# Designing a minibinder against a PilZ domain-containing protein

The target is a bacterial PilZ domain-containing protein: MEEKTPIKIYLTGAGGNVFVCSRCGLRKELDAKRIELARKGARIRCKCGEVYQLELRRCYRKEARLPARYKVEGKALAGDVLIEDISMSGVSFRLISEPKFKAGDILKLAFCLDDPKKTEIKLEAEVRHIAGNKVGAEFTDLYYHHKDLGFYLMP

The starting binder is: NIEIIIKIIRTIKRILRLRRQLRENRRERRRLGRLEEPSGRDIPEYYLISVMIELAERRIREYEERLKKLIKKLQ

Predicted structure:
Amino acid sequence: MEEKTPIKIYLTGAGGNVFVCSRCGLRKELDAKRIELARKGARIRCKCGEVYQLELRRCYRKEARLPARYKVEGKALAGDVLIEDISMSGVSFRLISEPKFKAGDILKLAFCLDDPKKTEIKLEAEVRHIAGNKVGAEFTDLYYHHKDLGFYLMP
Amino acid sequence: NIEIIIKIIRTIKRILRLRRQLRENRRERRRLGRLEEPSGRDIPEYYLISVMIELAERRIREYEERLKKLIKKLQ
């Protein structure tokens, strides 16, 4: 009489979601109704009887302590920073002192993830705001080749 | 006027770059969605690309609003 924990399936609000049953391999495209049910935490049942918990995935974010180097595009200005927060869309980091770059500047960032393989990440980001020695920047590219960061950020 | 035009050009370039990336992300998502025997990484990758599509769509809308405001300043 064990209670069965449903397998979670993550959907997006963008549409085009495809359900693939891990038990029987059934493949089905989920429509807007199913996406709305996922907002409410609904479950679905495959014809084979396997039950799945629908979850909406919006944006991954993770606290971090990742040393990184930056290089300002078009300037002879580079340095070291500590990444404190990272998501699929951007980073927050701090320097030892106030940065010499300003909002709107483009940074080339390079760092290694703290996974076992020390995966190298190189990204381009626009500086959005500066508060003392703390900086928020947004990635200029949102491209599927950033898969390593995506898998790092997945729960 | 020149500063505004430069900002307009820069914003347009960013929109075009994101639209290209969005097309490529959508193409890859379709490829993954058509797999008959997906591997263990294909399903999580499909969902990850879907998140990136949503982020790109949102970022394009933000840049389009920025562009609209910049063009209004020329009038």

Every complex here is modelled, and every binding outcome is a prediction, not a measurement.

## 1. Arg17 to Lys

In the binder's first helix, Arg17 forms salt bridges with target Glu124 and Asp141 and hydrogen-bonds to Thr140. Does lysine make a weaker binder?

No, predicted binding is about the same, and the parent sequence stays. Lysine keeps both salt bridges, suggesting that charge matters more than the lost hydrogen bond.

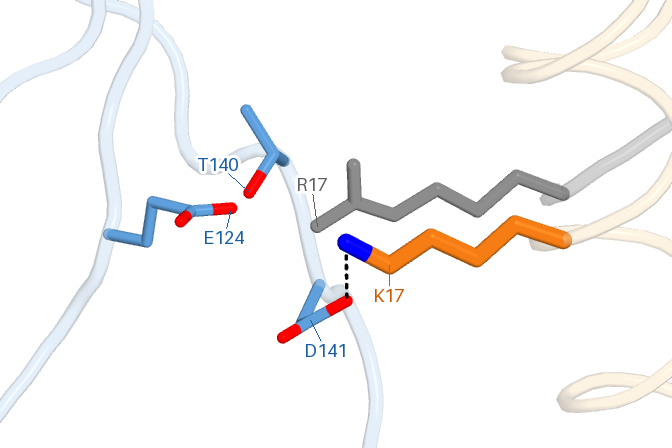
Arg17 to Lys, with the old side chain gray, the new orange, and target Glu124, Thr140 and Asp141 blue. Dashes in these pictures mark polar contacts in a single prediction; the description keeps to bonds found in a majority of the models.

## 2. Leu18 to Tyr, Pro38 to Arg

First-helix Leu18 rests against target Leu142, while the binder's loop residue Pro38 grazes target Val20 and Arg27. Does this mutant outperform the parent sequence?

No, it is predicted to underperform. Its placement is uncertain, so crowding by the larger tyrosine is only a guess.

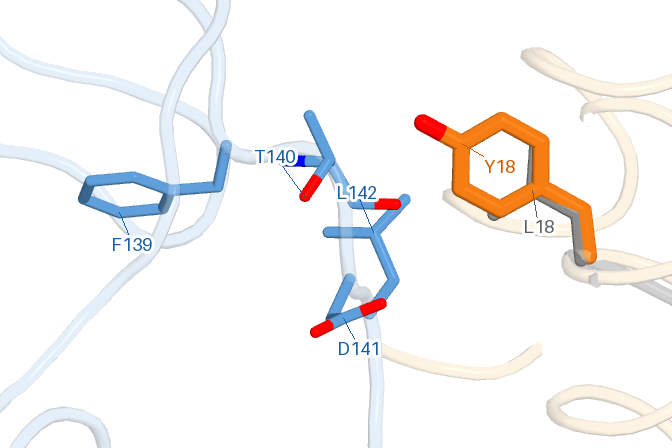
Leu18 to Tyr, overlaid on the earlier pose, near target Asp141 and Leu142.

## 3. Gln21 to Leu, Arg66 to Lys

First-helix Gln21 hydrogen-bonds to target Asp141 and the Leu142 backbone; second-helix Arg66 sits near the like-charged target Arg128. Is the mutant better, worse or tied?

Worse, by prediction, with no dependable pose. Leucine cannot make those hydrogen bonds, but either mutation could be responsible.

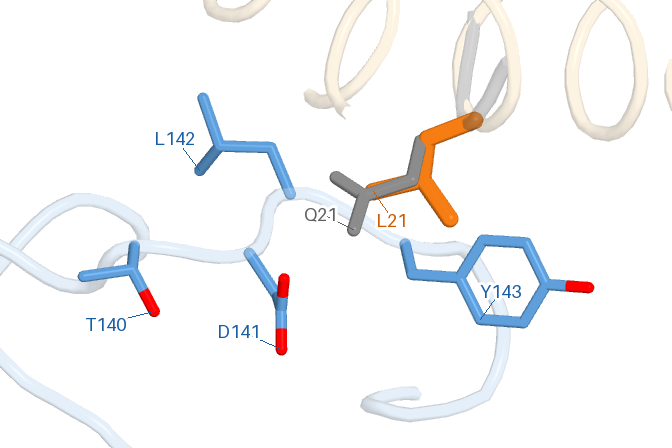
Gln21 to Leu, overlaid on the earlier pose, near target Asp141, Leu142 and Tyr143.

## 4. Glu24 to Gln, Leu35 to Phe, Ala56 to Glu

First-helix Glu24 hydrogen-bonds to target Tyr143, the loop backbone at Leu35 bonds to target Arg27, and second-helix Ala56 touches target Leu142. Is this mutant an improvement or a regression?

A predicted regression, without a clear binding position. Placing glutamate's charge against a hydrophobic leucine is one plausible cause.

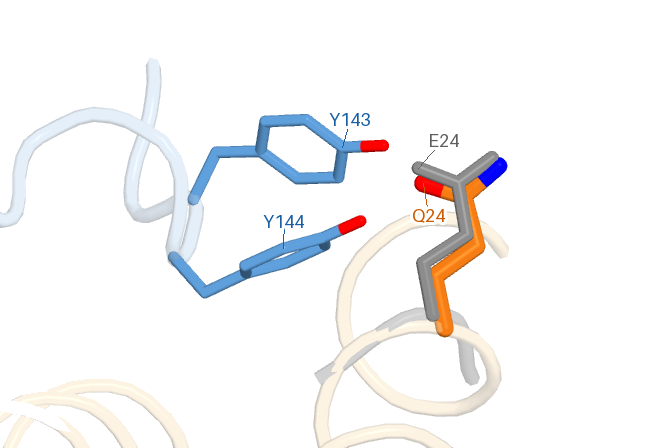
Glu24 to Gln, overlaid on the earlier pose, near target Tyr143 and Tyr144.

## 5. Glu45 to His, Arg59 to Lys

In the second helix, Glu45 pairs with target Lys147, while Arg59 contacts target Glu138, Leu142 and the Phe139 backbone. Are these mutations harmful or helpful?

Neither: the prediction is roughly neutral, and they are not kept. His45 loses the salt bridge, while Lys59 gains one with target Glu138 and retains the backbone hydrogen bond. The effects may cancel.

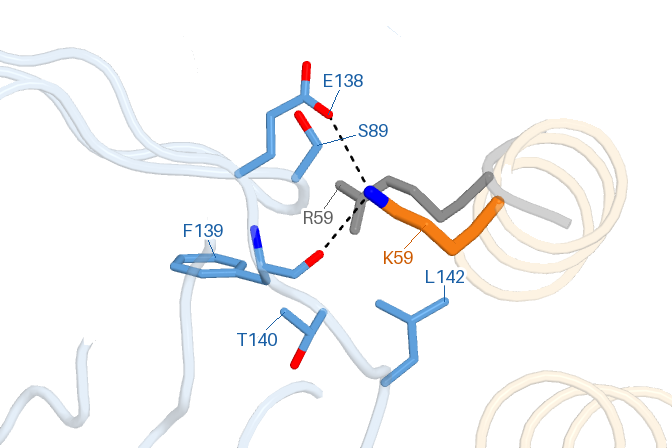
Arg59 to Lys near target Glu138, Phe139 and Leu142.

## 6. Gln21 to Asn, Asn25 to Leu

Both first-helix amides hydrogen-bond to the target stretch from Asp141 to Tyr144. Does the mutant hold on more tightly?

Seemingly yes, as modelled, and it becomes the parent sequence. Both new side chains lie against target Tyr143, and binder Leu48 gains contact with target Phe151. Covering an aromatic ring may repay the lost hydrogen bonds, though neither mutation is tested alone.

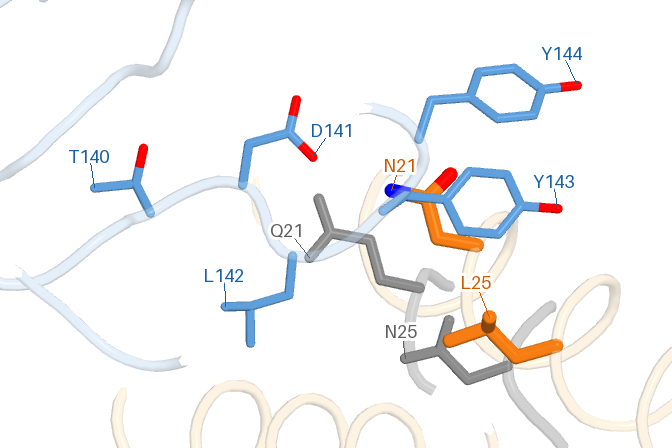
Gln21 to Asn and Asn25 to Leu near target Asp141, Tyr143 and Tyr144.

## 7. Leu48 to His

Second-helix Leu48 nestles among target Tyr60, Met88, Lys147, Gly150, Phe151 and Met154. Does histidine weaken binding?

Yes, predicted binding is weaker. Of those partners only Met88 remains, and the binder shifts. A polar, flat ring probably suits this largely hydrophobic pocket poorly.

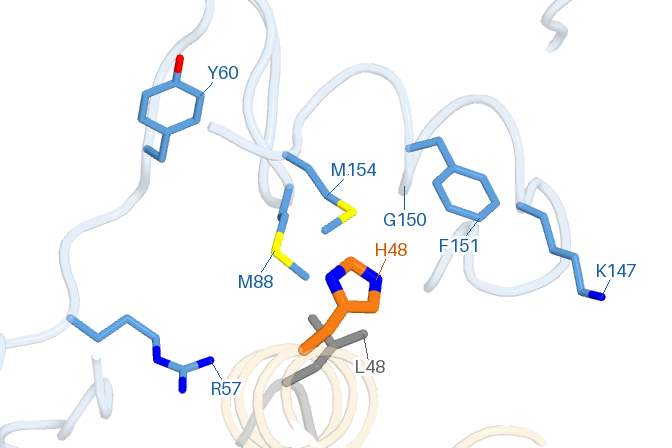
Leu48 to His among target Tyr60, Met88, Phe151 and Met154.

## 8. Pro44 to Met, Ile49 to Val, Met52 to Leu

Along the second helix, Pro44 touches target Met154, Ile49 has no consistent partner, and Met52 meets target Met88, Tyr143, His146 and Lys147. Does this mutant outperform the parent sequence?

Yes, it is predicted to, and all three mutations carry forward. Met44 spans target Phe151 and Met154, Val49 reaches target Tyr144, and Leu52 fits against target Met88, Leu142 and His146. Together they likely improve the hydrophobic fit.

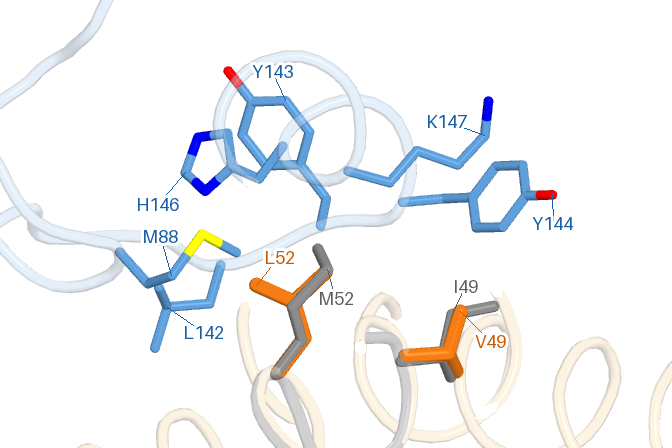
Met52 to Leu and Ile49 to Val near target Met88, Tyr144 and His146, with the old binder overlaid on the new pose.

## 9. Arg41 to Met, Met44 to Leu

Both second-helix residues lean on target Phe151, and Met44 also touches target Met154. Better, worse or a tie?

Worse, in the prediction. The replacements keep the same partners, so these contacts do not explain the decline.

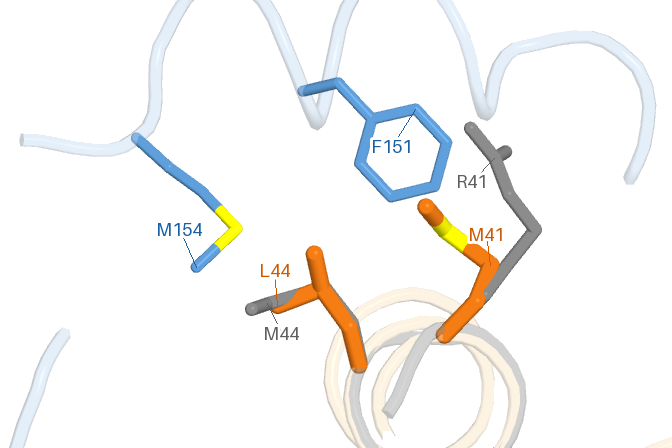
Met44 to Leu and Arg41 to Met near target Phe151 and Met154, with the old binder overlaid on the new pose.

## 10. Glu54 to Phe, Arg58 to His

Neither of these second-helix binder residues consistently touches the target. Is replacing them an improvement or a regression?

A predicted improvement, giving a new parent sequence. Phe54 reaches target Ala14, while His58 finds no lasting partner in this model. The phenyl ring may extend the hydrophobic interface, but the pair shares the credit.

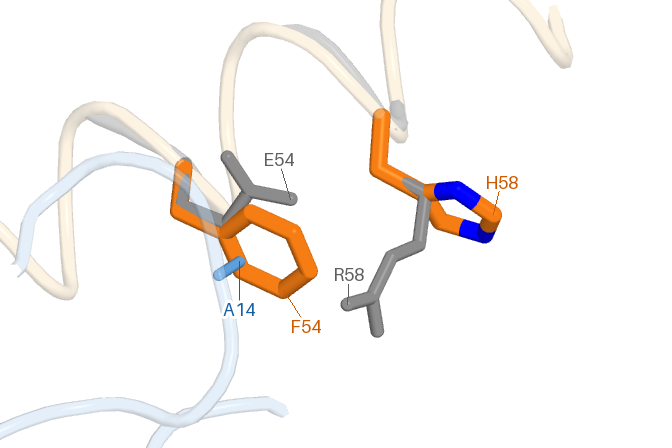
Glu54 to Phe and Arg58 to His with target Ala14, the old binder overlaid on the new pose.

## 11. Asn21 to Gln, Met44 to Gly

Binder Asn21 now hydrogen-bonds to target Asp141 and touches Tyr143; binder Met44 covers target Phe151 and Met154. Do these mutations harm or help the complex?

They are predicted to harm it greatly. Gln21 regains its bond to the target's Leu142 backbone, but Gly44 scarcely reaches either partner and the pose shifts. Glycine is the likelier cause, since it removes packing and tends to destabilize helices.

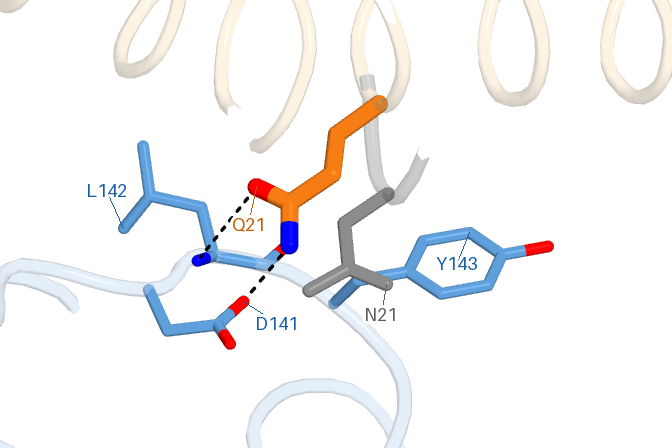
Asn21 to Gln near target Asp141, Leu142 and Tyr143.

## 12. Pro38 to Glu, Phe54 to Tyr

Pro38, in the binder's loop, now lacks a regular partner, while binder Phe54 touches target Ala14. Does this mutant grip more tightly?

Seemingly not; its modelled grip loosens. Glu38 gains no stable contact, the binder shifts, and Tyr54 meets target Leu56 instead. The added hydroxyl may fit poorly where phenylalanine sits.

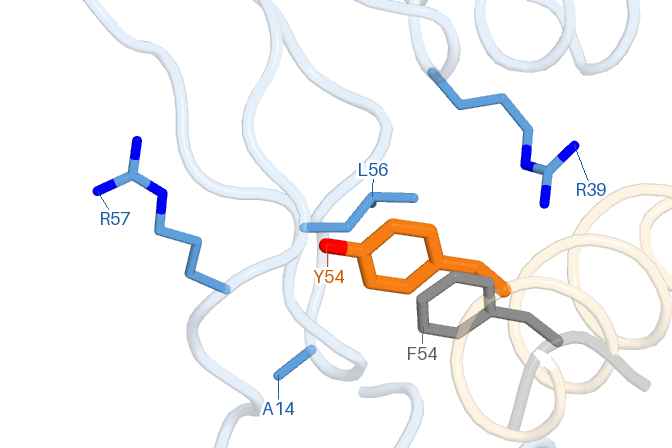
Phe54 to Tyr near target Ala14 and Leu56.

## 13. Arg17 to Leu, Arg41 to Glu

Binder Arg17 bridges target Glu124 and Asp141, and binder Arg41 lies against target Phe151. Does replacing both make a weaker binder?

Yes, computed binding weakens. Leu17 loses both salt bridges and Glu41 only brushes the ring. Since lysine is tolerated at position 17, losing positive charge there probably contributes.

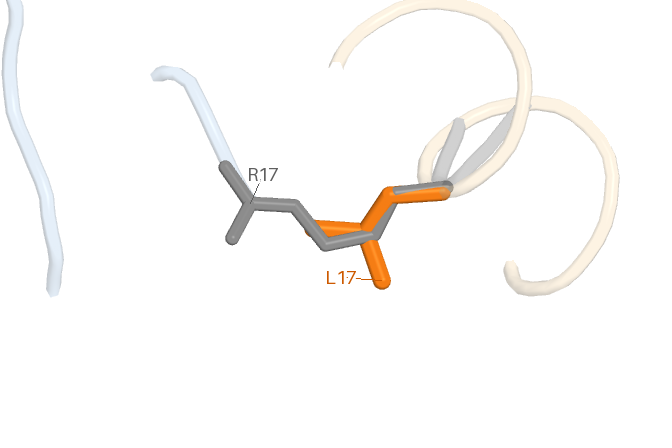
Arg17 to Leu, with the old binder overlaid on the new pose and no target residue close enough to draw.

## 14. Arg10 to Gly

First-helix Arg10 makes no persistent target contact. Does the glycine mutant outperform the parent sequence?

Yes, it is predicted to bind better, and the mutation is kept. Gly10 has no steady partner either, so the contacts leave this gain unexplained.

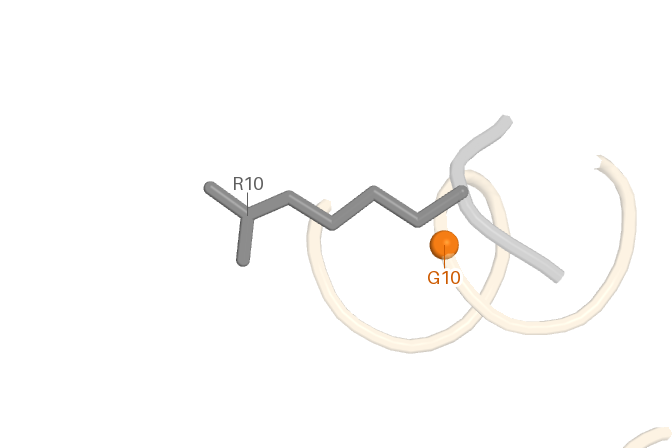
Arg10 to Gly, with no target residue close enough to draw.

## 15. Met44 to Trp, Leu55 to Phe, Arg59 to Glu

On the second helix, Met44 covers target Phe151 and Met154, and Leu55 sits among target Cys59, Met88, Ser89 and Leu142. Binder Arg59 bonds to target Glu138 and the Phe139 backbone. Is this mutant better, worse or tied?

Far worse, by prediction, and it cannot be placed reliably. The aromatic rings may overfill their sites, and glutamate may repel target Glu138.

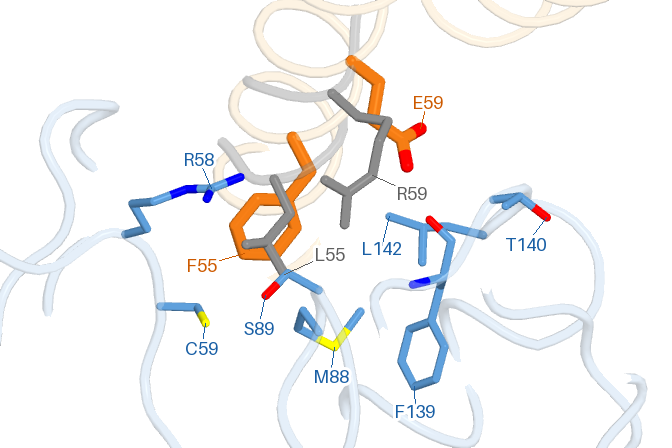
Leu55 to Phe and Arg59 to Glu near target Met88, Ser89, Phe139 and Leu142.

## 16. Leu25 to Trp

First-helix Leu25 rests against target Tyr143 and Tyr144. Is tryptophan an improvement or a regression?

A large predicted regression. Trp25 trades both tyrosines for target Leu142, while binder Arg17 and Glu28 lose hydrogen bonds to target Thr140 and Tyr144, respectively. The indole seems too bulky for this spot.

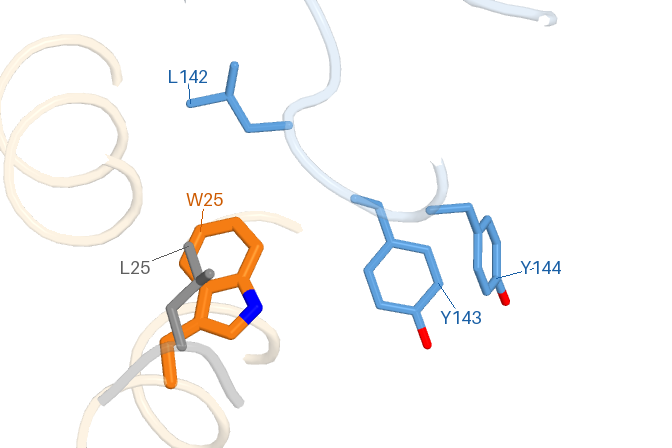
Leu25 to Trp near target Leu142, Tyr143 and Tyr144.

## What does this target want from a binder?

The best design is mutant 14, predicted to bind far better than the start: NIEIIIKIIGTIKRILRLRRNLRELRRERRRLGRLEEPSGRDIMEYYLVSVLIFLAEHRIREYEERLKKLIKKLQ

It carries Arg10 to Gly, Gln21 to Asn, Asn25 to Leu, Pro44 to Met, Ile49 to Val, Met52 to Leu, Glu54 to Phe and Arg58 to His.

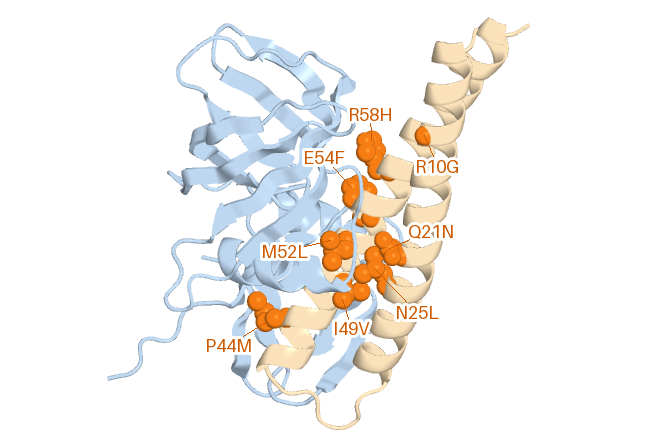
The final complex, with the target pale blue, the binder pale orange and the changed side chains as orange spheres.

The predictions favor a hydrophobic face on the binder's second helix. Met44 and Leu48 cover the area around target Phe151, Leu52 and Leu55 meet target Met88 and Leu142, and Phe54 extends to target Ala14. On the first helix, they favor modestly sized Asn21 and Leu25 beside target Tyr143.

Around this core, they favor positive side chains at binder position 17, facing target Glu124 and Asp141, and probably at binder position 59, facing target Glu138. Arginine or lysine appears to serve at either.

Single mutations argue against histidine at binder position 48 and tryptophan at 25. Combined mutations suggest also avoiding glycine at 44, larger rings at 18 and 55, and acids at 56 and 59.